Side-chain preferences of a minibinder against a bacterial CbrC family protein

The starting design is a helical minibinder of 76 residues that lays its first two helices against a largely loop-built surface of its target, a bacterial CbrC family protein. All structures and outcomes described here are computational predictions, untested by experiment.

Target sequence: MATDLPIFKYHPNPLATGSIVQSPVACECCGEKTGYIYKASFYAIEEVNAICPWCIRSGKAAEMFKGSYSDDWPLQQAGLSEEIISEVTERTPGFESWQQEVWLTHCNDACAYLGDASKDDVGKLADGIGYIDDGQQWSSENYLELGKYYESKGSPALYKFQCLHCQKILFGIDAC

Starting design: MYRLLNKFNRIKDLIDEAREEMDKEVLDAAKRLFMMFIKQYKNIISLSDDEEKIEFAEELLEELEEEMEKAEELFQ

Predicted structure:
């Protein structure tokens, strides 16, 4: 196996986000022990537990099992093309979420998912670096209050995205 | 809760379409979306301390299970 993972436009570092992990388990799509397995949700009627990154990138796993890695609804509501929607939902690793994945959009494209927000990321919100994309206006005071209690991988969860065109940082918010 | 109700409505619409068109591919799409609903439901039941939210989620799940079962019987 090459030491280089496939390139995912909308999820550029899936090892750092934890959506792909090193594993000796054979891929259920290609049958090969590629050294890496996808470790987040895959939505198919059949249970599939081991998909390698190459079978994600090629679209073979999504086609073979008739499944997807994320919900296409937010992308459809943003009016994105079927090509972008299929790239994100069928050829891009998803990410774990508390209640639902909402893949953020900006500049008529899907954003790139960068992982859980760090405490540092949240601290910068009050300075105007990034924003929470939840349909509400957040004041600087609201962001400062959030920063006091935010814990990465806690509740609420913040998922960091970046627009591929203007480089704006956006956060999805998720709570249970 | 609006996200769970939105999935509920989308799944119900797909089930209704599958039954009216007798289209198994549409029913399979409903089943895949139902898997997303189940994930969200399980997280609500295990993580929420809001009893009313839990009860509402349980009512939605019960209705979807009944509607899915009825639809599956038509394709047997």
């Amino acid at each position: 196996m090459a030491t280089d993972l496939p390139i995912f436009k909308y999820h550029p570092n899936p090892l750092a986000t934890g959506s792909i992990v090193q594993s000796p388990v054979a891929c259920e799509c290609c049958g090969e022990k590629t050294g890496y397995i996808y470790k987040a949700s895959f939505y198919a009627i059949e249970e599939v537990n081991a998909i390698c990154p190459w079978c994600i990138r090629s679209g073979k796993a999504a086609e073979m099992f008739k499944g997807s890695y994320s919900d296409d609804w937010p992308l459809q509501q943003a009016g994105l093309s079927e090509e972008i929607i299929s790239e994100v939902t069928e050829r891009t690793p998803g990410f774990e979420s508390w209640q639902q994945e909402v893949w953020l959009t900006h500049c008529n494209d899907a954003c790139a998912y960068l992982g859980d927000a760090s405490k540092d990321d949240v601290g910068k919100l009050a300075d105007g670096i990034g924003y929470i994309d939840d349909g509400q206006q957040w004041s600087s005071e609201n962001y400062l209050e959030l920063g006091k209690y935010y814990e990465s991988k806690g509740s609420p969860a913040l998922y960091k995205f970046q627009c591929l065109h203007c480089q704006k940082i956006l956060f999805g918010i998720d709570a249970c | 809760m609006y996200r769970l109700l939105n999935k509920f409505n989308r799944i119900k619409d797909l089930i209704d379409e599958a039954r009216e068109e007798m289209d198994k591919e549409v029913l399979d799409a409903a089943k895949r979306l139902f898997m997303m609903f189940i994930k969200q439901y399980k997280n609500i039941i295990s993580l929420s301390d809001d009893e009313e939210k839990i009860e509402f989620a349980e009512e939605l799940l019960e209705e979807l299970e009944e509607e899915m079962e009825k639809a599956e019987e038509l394709f047997q």

From helix 1, the binder's Arg3 pairs with the target's Asp174, while its Lys7 and Arg10 pair with the target's Asp71. Helix 2 runs from the target's Ile45 past Tyr43 to Trp98 and Cys176. Each mutant is built on and compared with the reference, the best design up to that point.

Changing methionine 36 to histidine, in helix 2, gives a binder predicted to be far looser than the reference. The methionine rests against the target's Tyr43 and Asp71, whereas the mutant cannot be placed on the target with confidence. A rigid, polar ring may be a poor substitute for a flexible, nonpolar chain here.

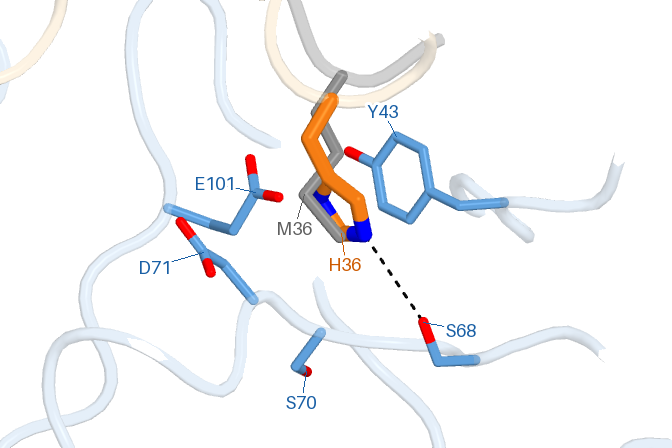
Methionine 36 to histidine near the target's Tyr43 and Asp71, with the old side chain gray, the new one orange and target residues blue. Throughout, dashed lines are the polar contacts of just the one model drawn; the description keeps to bonds found in a majority of the models.

The next mutant combines methionine 35 to phenylalanine with lysine 39 to leucine, both in helix 2. Judged against the reference, its predicted hold is much weaker, and no reliable pose emerges. Met35 only grazes the target, but Lys39 hydrogen-bonds to the target's Ser41 and Tyr43 and forms salt bridges with Glu96 and Glu101. Leucine can do neither, a plausible cause, although the two substitutions are not separated here.

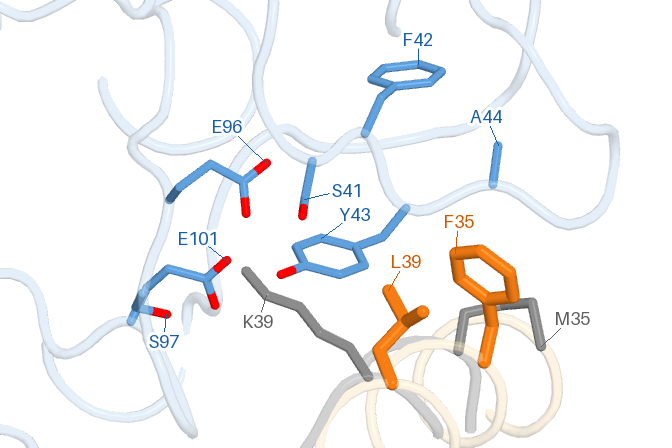
Lysine 39 to leucine and methionine 35 to phenylalanine, laid onto the earlier pose near the target's Tyr43, Glu96 and Glu101.

In the model, glutamine 40 to asparagine appears neutral for binding. The shorter amide, in helix 2, still touches the target's Gln99 but no longer Gln100. The binder's Lys7 now packs against that glutamine and gives up its salt bridge to Asp71. These changes may roughly cancel, and the substitution is not retained.

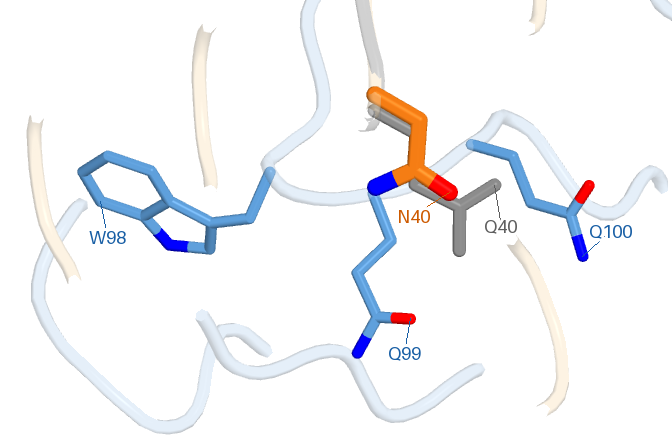
Glutamine 40 to asparagine beside the target's Trp98, Gln99 and Gln100.

With lysine 7 to leucine, the binder's predicted hold tightens greatly. The lysine, in helix 1, offers a salt bridge to the target's Asp71 and a hydrogen bond to Gln100, while leucine simply packs against Gln100. The binder's Arg3 gains contact with the target's Gln99 and Val102, though its Asn43 stops packing on Trp98. A compact nonpolar side chain may seat helix 1 better, and it costs less to remove from water than a charge does. This mutant becomes the reference.

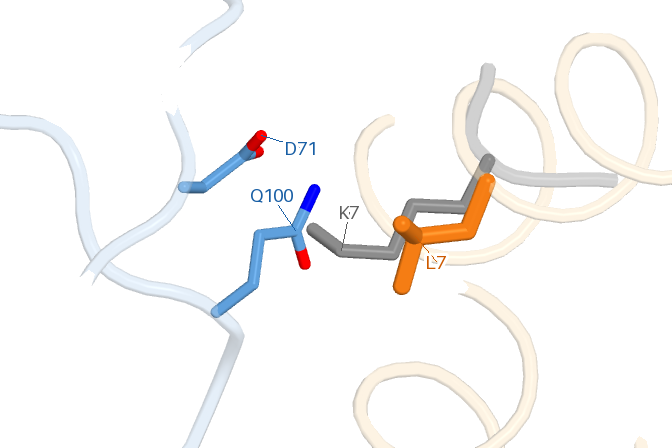
Lysine 7 to leucine beside the target's Asp71 and Gln100.

Consider glutamine 40 to asparagine together with leucine 47 to histidine, a pair predicted to improve binding. Asn40 keeps the glutamine's contact with the target's Gln99 and its hydrogen bond, in this background, to Gln100. His47, further along helix 2, lies against the target's Trp98 and Cys176 as leucine does, and the binder's Asn43 regains its packing on Trp98. A histidine ring may suit the neighboring tryptophan, but neither substitution is tested alone on this reference. Both are carried forward with Leu7.

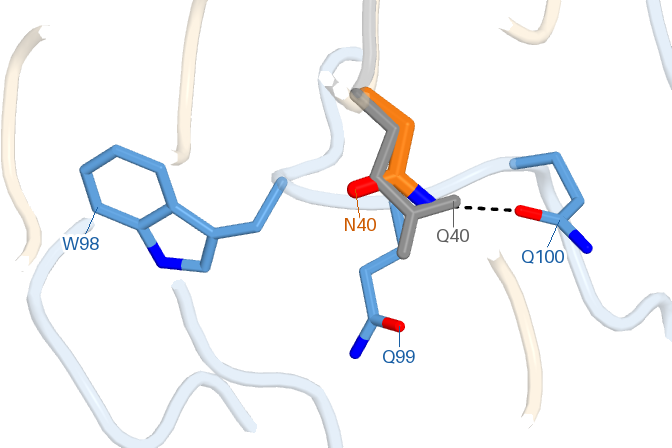
Glutamine 40 to asparagine, one of the two substitutions, near the target's Gln99 and Gln100.

Pairing leucine 7 to methionine with lysine 53 to alanine yields a binder that is likely, by prediction, much looser than the reference. Methionine still meets the target's Gln100, but alanine cannot supply the hydrogen bond that Lys53, in helix 3, makes to the backbone of the target's Cys176. The binder's Arg3 also loses part of its grip on Gln100, and its Arg10 loses a salt bridge to the target's Asp72. Either substitution could be responsible.

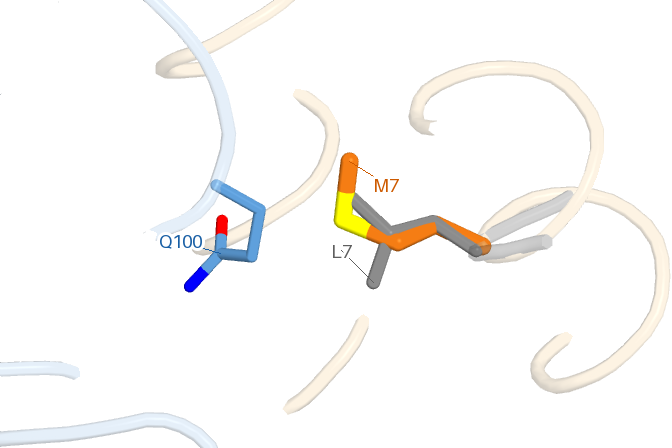
Leucine 7 to methionine, one of the two substitutions, beside the target's Gln100.

Judged against the reference, the lysine 53 to tyrosine mutant has a computed hold that is neither firmer nor looser. Tyrosine gives up the hydrogen bond to the target's Cys176 and only brushes that residue and Gln99. The bond therefore seems dispensable, at least when a large side chain takes the lysine's place. The reference keeps Lys53.

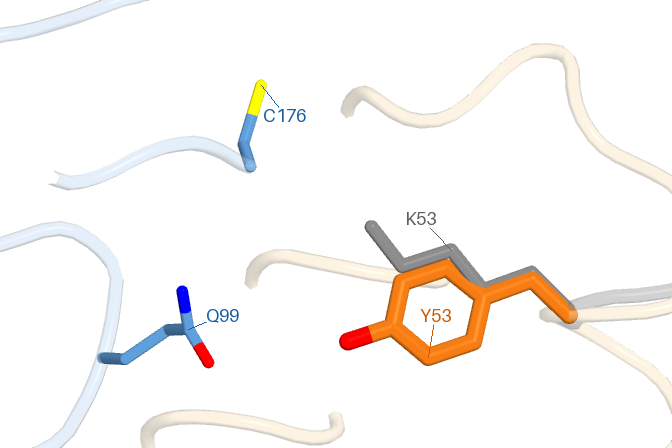
Lysine 53 to tyrosine near the target's Gln99 and Cys176.

In the predictions, arginine 32 to lysine appears to compromise binding severely. In the reference, this helix 2 arginine lightly skims the target's residues 43 to 45, Lys66 and Gly67. Lysine keeps the charge, packs against Tyr43 and Gly67 and hydrogen-bonds to Ser68, while the binder's Arg3 loses the bond from its own backbone to Gln100. The added local contacts do not explain so large a decline.

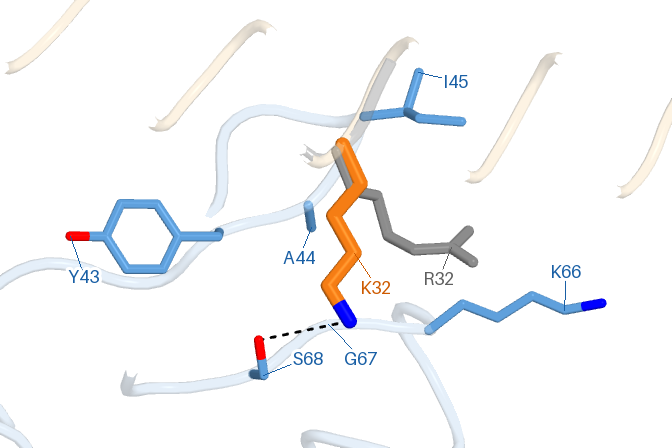
Arginine 32 to lysine among the target's Tyr43, Gly67 and Ser68.

With arginine 32 to tryptophan, the modelled hold loosens sharply. The bulky ring makes only glancing contact with the target's Ile45 and Lys66. The binder's Arg3 again loses its backbone bond to Gln100, its Arg10 parts from Asp72, and its Asp28 leaves Ile45. Since both replacements at position 32 disturb distant contacts, the arginine may help set how the whole binder sits.

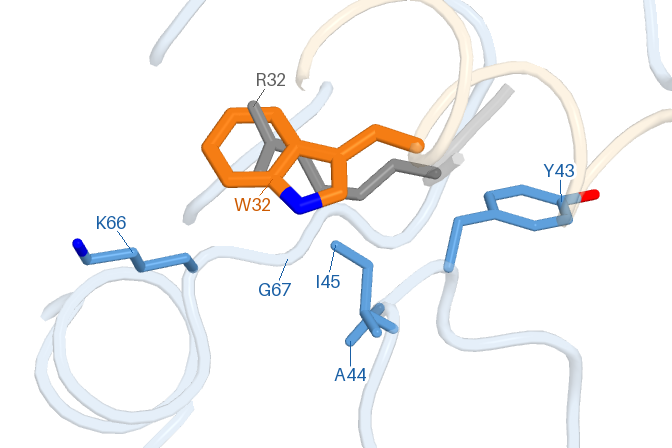
Arginine 32 to tryptophan near the target's Ile45 and Lys66.

Consider arginine 3 to histidine with arginine 32 to glutamine, which together are expected to worsen binding greatly. In the reference, Arg3 packs against the target's Gln99, Gln100 and Val102, hydrogen-bonds to the backbones of Gln100 and Ile173, and pairs with Asp174. Histidine retains only the packing on the two glutamines. The binder's Gln32 gains hydrogen bonds to the target's Ser68 and Tyr43 backbone, which apparently do not make up the difference.

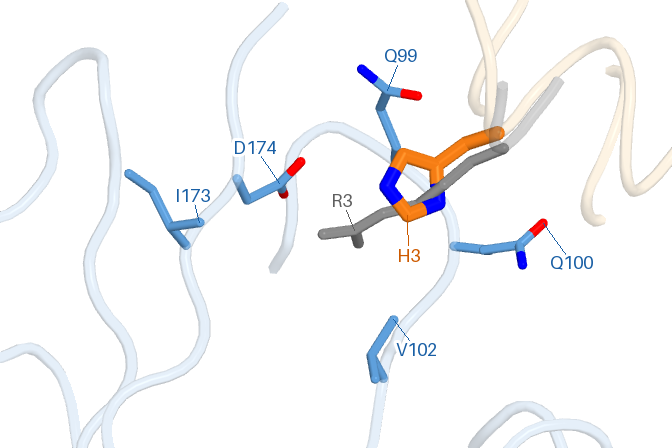
Arginine 3 to histidine, one of the two substitutions, near the target's Gln100, Ile173 and Asp174.

Arginine 3 to asparagine, combined with histidine 47 to arginine, leaves the binder far looser than the reference in the model. Arg47 preserves contact with the target's Trp98 and Cys176, but the short, neutral Asn3 scarcely reaches Gln99 and Gln100. The binder's Arg10, Asn43 and Lys53 also shed contacts. The loss at position 3 is the likelier cause, though the substitution at 47 may contribute.

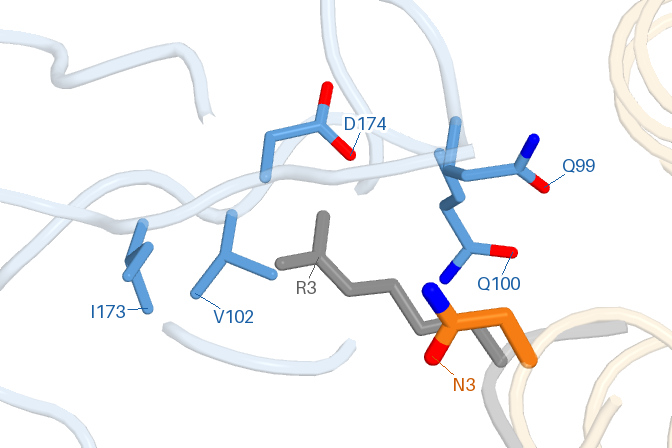
Arginine 3 to asparagine, one of the two substitutions, near the target's Gln99, Gln100 and Asp174.

Judged against the reference, methionine 35 to phenylalanine on its own has a weaker predicted hold. Methionine lies at the fringe of the target's Tyr43 and Ala44, whereas the ring presses on Ala44 and Ile45, and the binder's Arg32 settles against Tyr43. More contact is thus no benefit here, perhaps because the rigid ring crowds the loop.

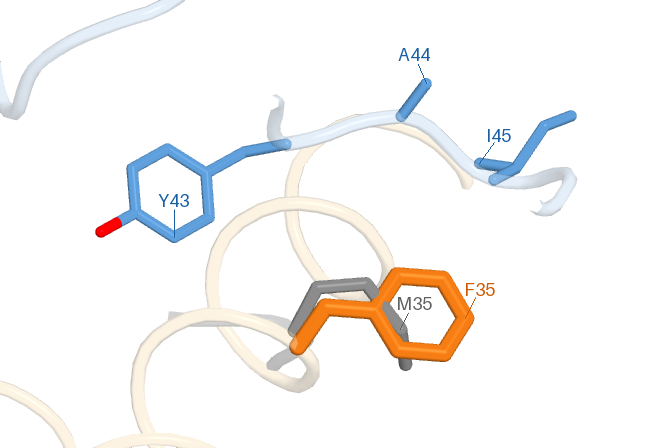
Methionine 35 to phenylalanine beside the target's Tyr43, Ala44 and Ile45.

According to the model, arginine 10 to tyrosine appears to impair binding severely. The arginine, in helix 1, bridges the target's Asp71 and Asp72 and lies against Trp73, while the mutant has no dependable bound arrangement. Two neighboring carboxylates presumably call for a positive charge, which tyrosine lacks.

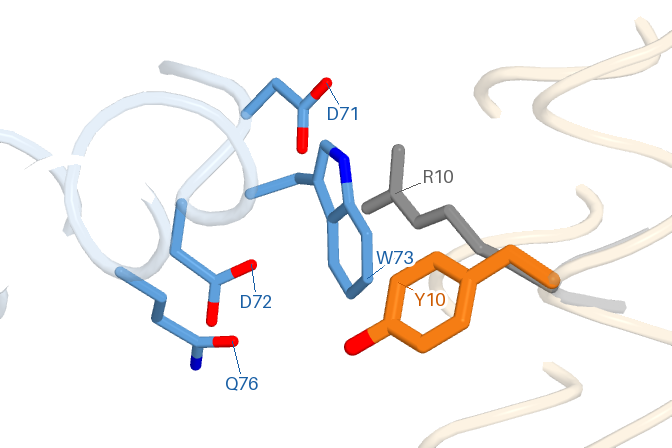
Arginine 10 to tyrosine near the target's Asp71, Asp72 and Trp73.

With arginine 3 to histidine alone, the computed hold loosens greatly. Histidine again keeps only the packing on the target's Gln99 and Gln100, and the binder's Lys39 loses its hydrogen bond to Ser41. This substitution is therefore costly without any change at position 32, probably because histidine lacks the reach and charge to engage the target's Ile173 and Asp174.

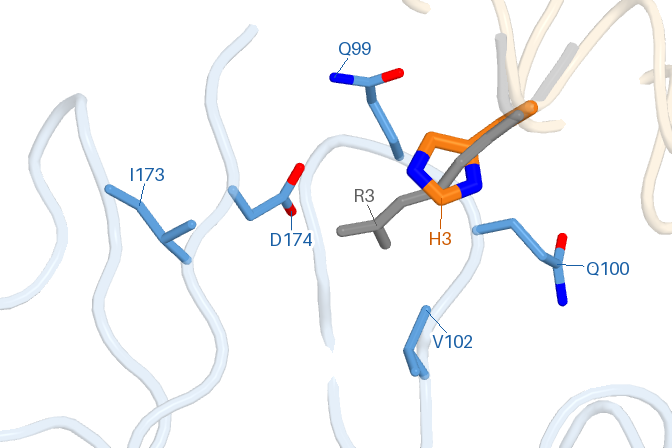
Arginine 3 to histidine near the target's Val102, Ile173 and Asp174.

Consider asparagine 6 to lysine with methionine 36 to tyrosine, predicted jointly to make binding much worse. Asn6, in helix 1, is only marginally in touch with the target's Trp73 and Gln100, while Met36 sits against Tyr43, Asp71 and Gln100. The mutant's position on the target is unresolved. As with histidine, a ring at position 36 may fit poorly, but a role for Lys6 cannot be excluded.

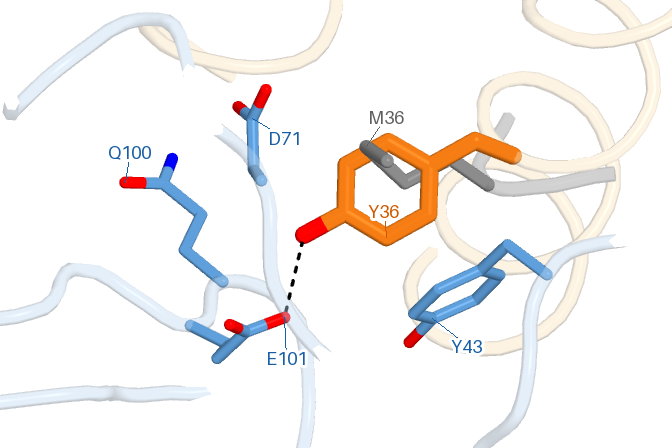
Methionine 36 to tyrosine, one of the two substitutions, among the target's Tyr43, Asp71 and Gln100.

Changing leucine 7 to tyrosine gives a binder predicted to be far looser than the reference. Tyrosine keeps leucine's packing on the target's Gln100 and adds a hydrogen bond to Asp71. However, the binder's Arg3 loses its backbone bond to Gln100 and its contact with Val102, and its Arg10 loses Asp72. The larger side chain may shift helix 1 at the expense of both arginines.

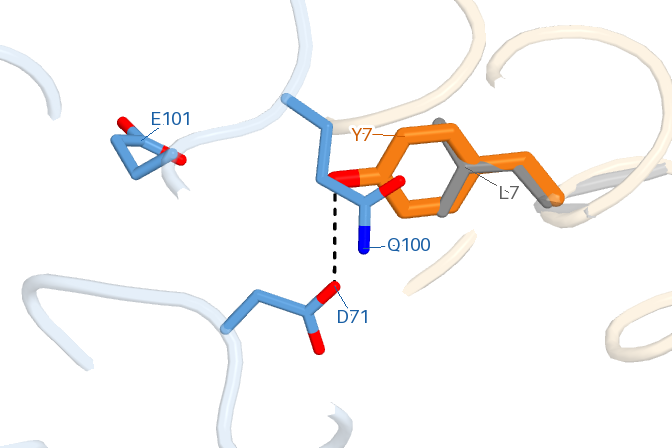
Leucine 7 to tyrosine near the target's Asp71 and Gln100.

The best design overall carries lysine 7 to leucine, glutamine 40 to asparagine and leucine 47 to histidine. It has a confidently modelled interface and is predicted to bind far better than the starting design.

Final design: MYRLLNLFNRIKDLIDEAREEMDKEVLDAAKRLFMMFIKNYKNIISHSDDEEKIEFAEELLEELEEEMEKAEELFQ

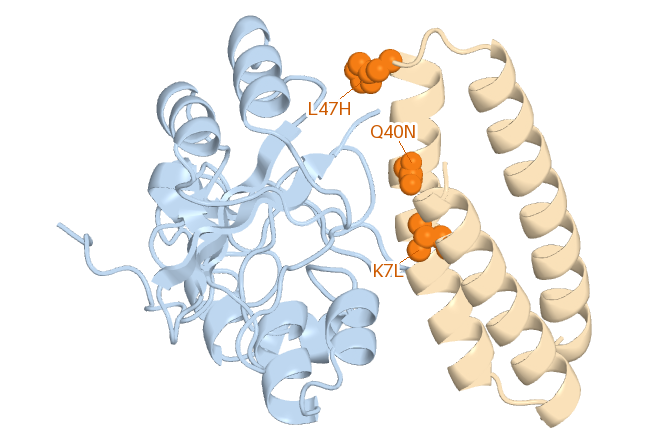
The final complex, with the target pale blue, the binder pale orange and the side chains that differ from the start as orange spheres.

The predictions favor a binder that meets this target's acidic residues with long, positive side chains: Arg3 for Asp174 and the nearby backbone, Arg10 for Asp71 and Asp72, and, on less direct evidence, Lys39 for Glu101. Between them, they favor a compact leucine at binder position 7 against the target's Gln100 and a flexible methionine at 36 against Tyr43. Asn40 and His47 are favored as a pair along the target's Trp98 to Gln100, and Arg32 is worth keeping despite its light contacts, while position 53 tolerates tyrosine. The predictions argue against replacing the three arginines or introducing rings at positions 7, 35 and 36, and they warn that a new local contact is of little value when established ones are lost elsewhere.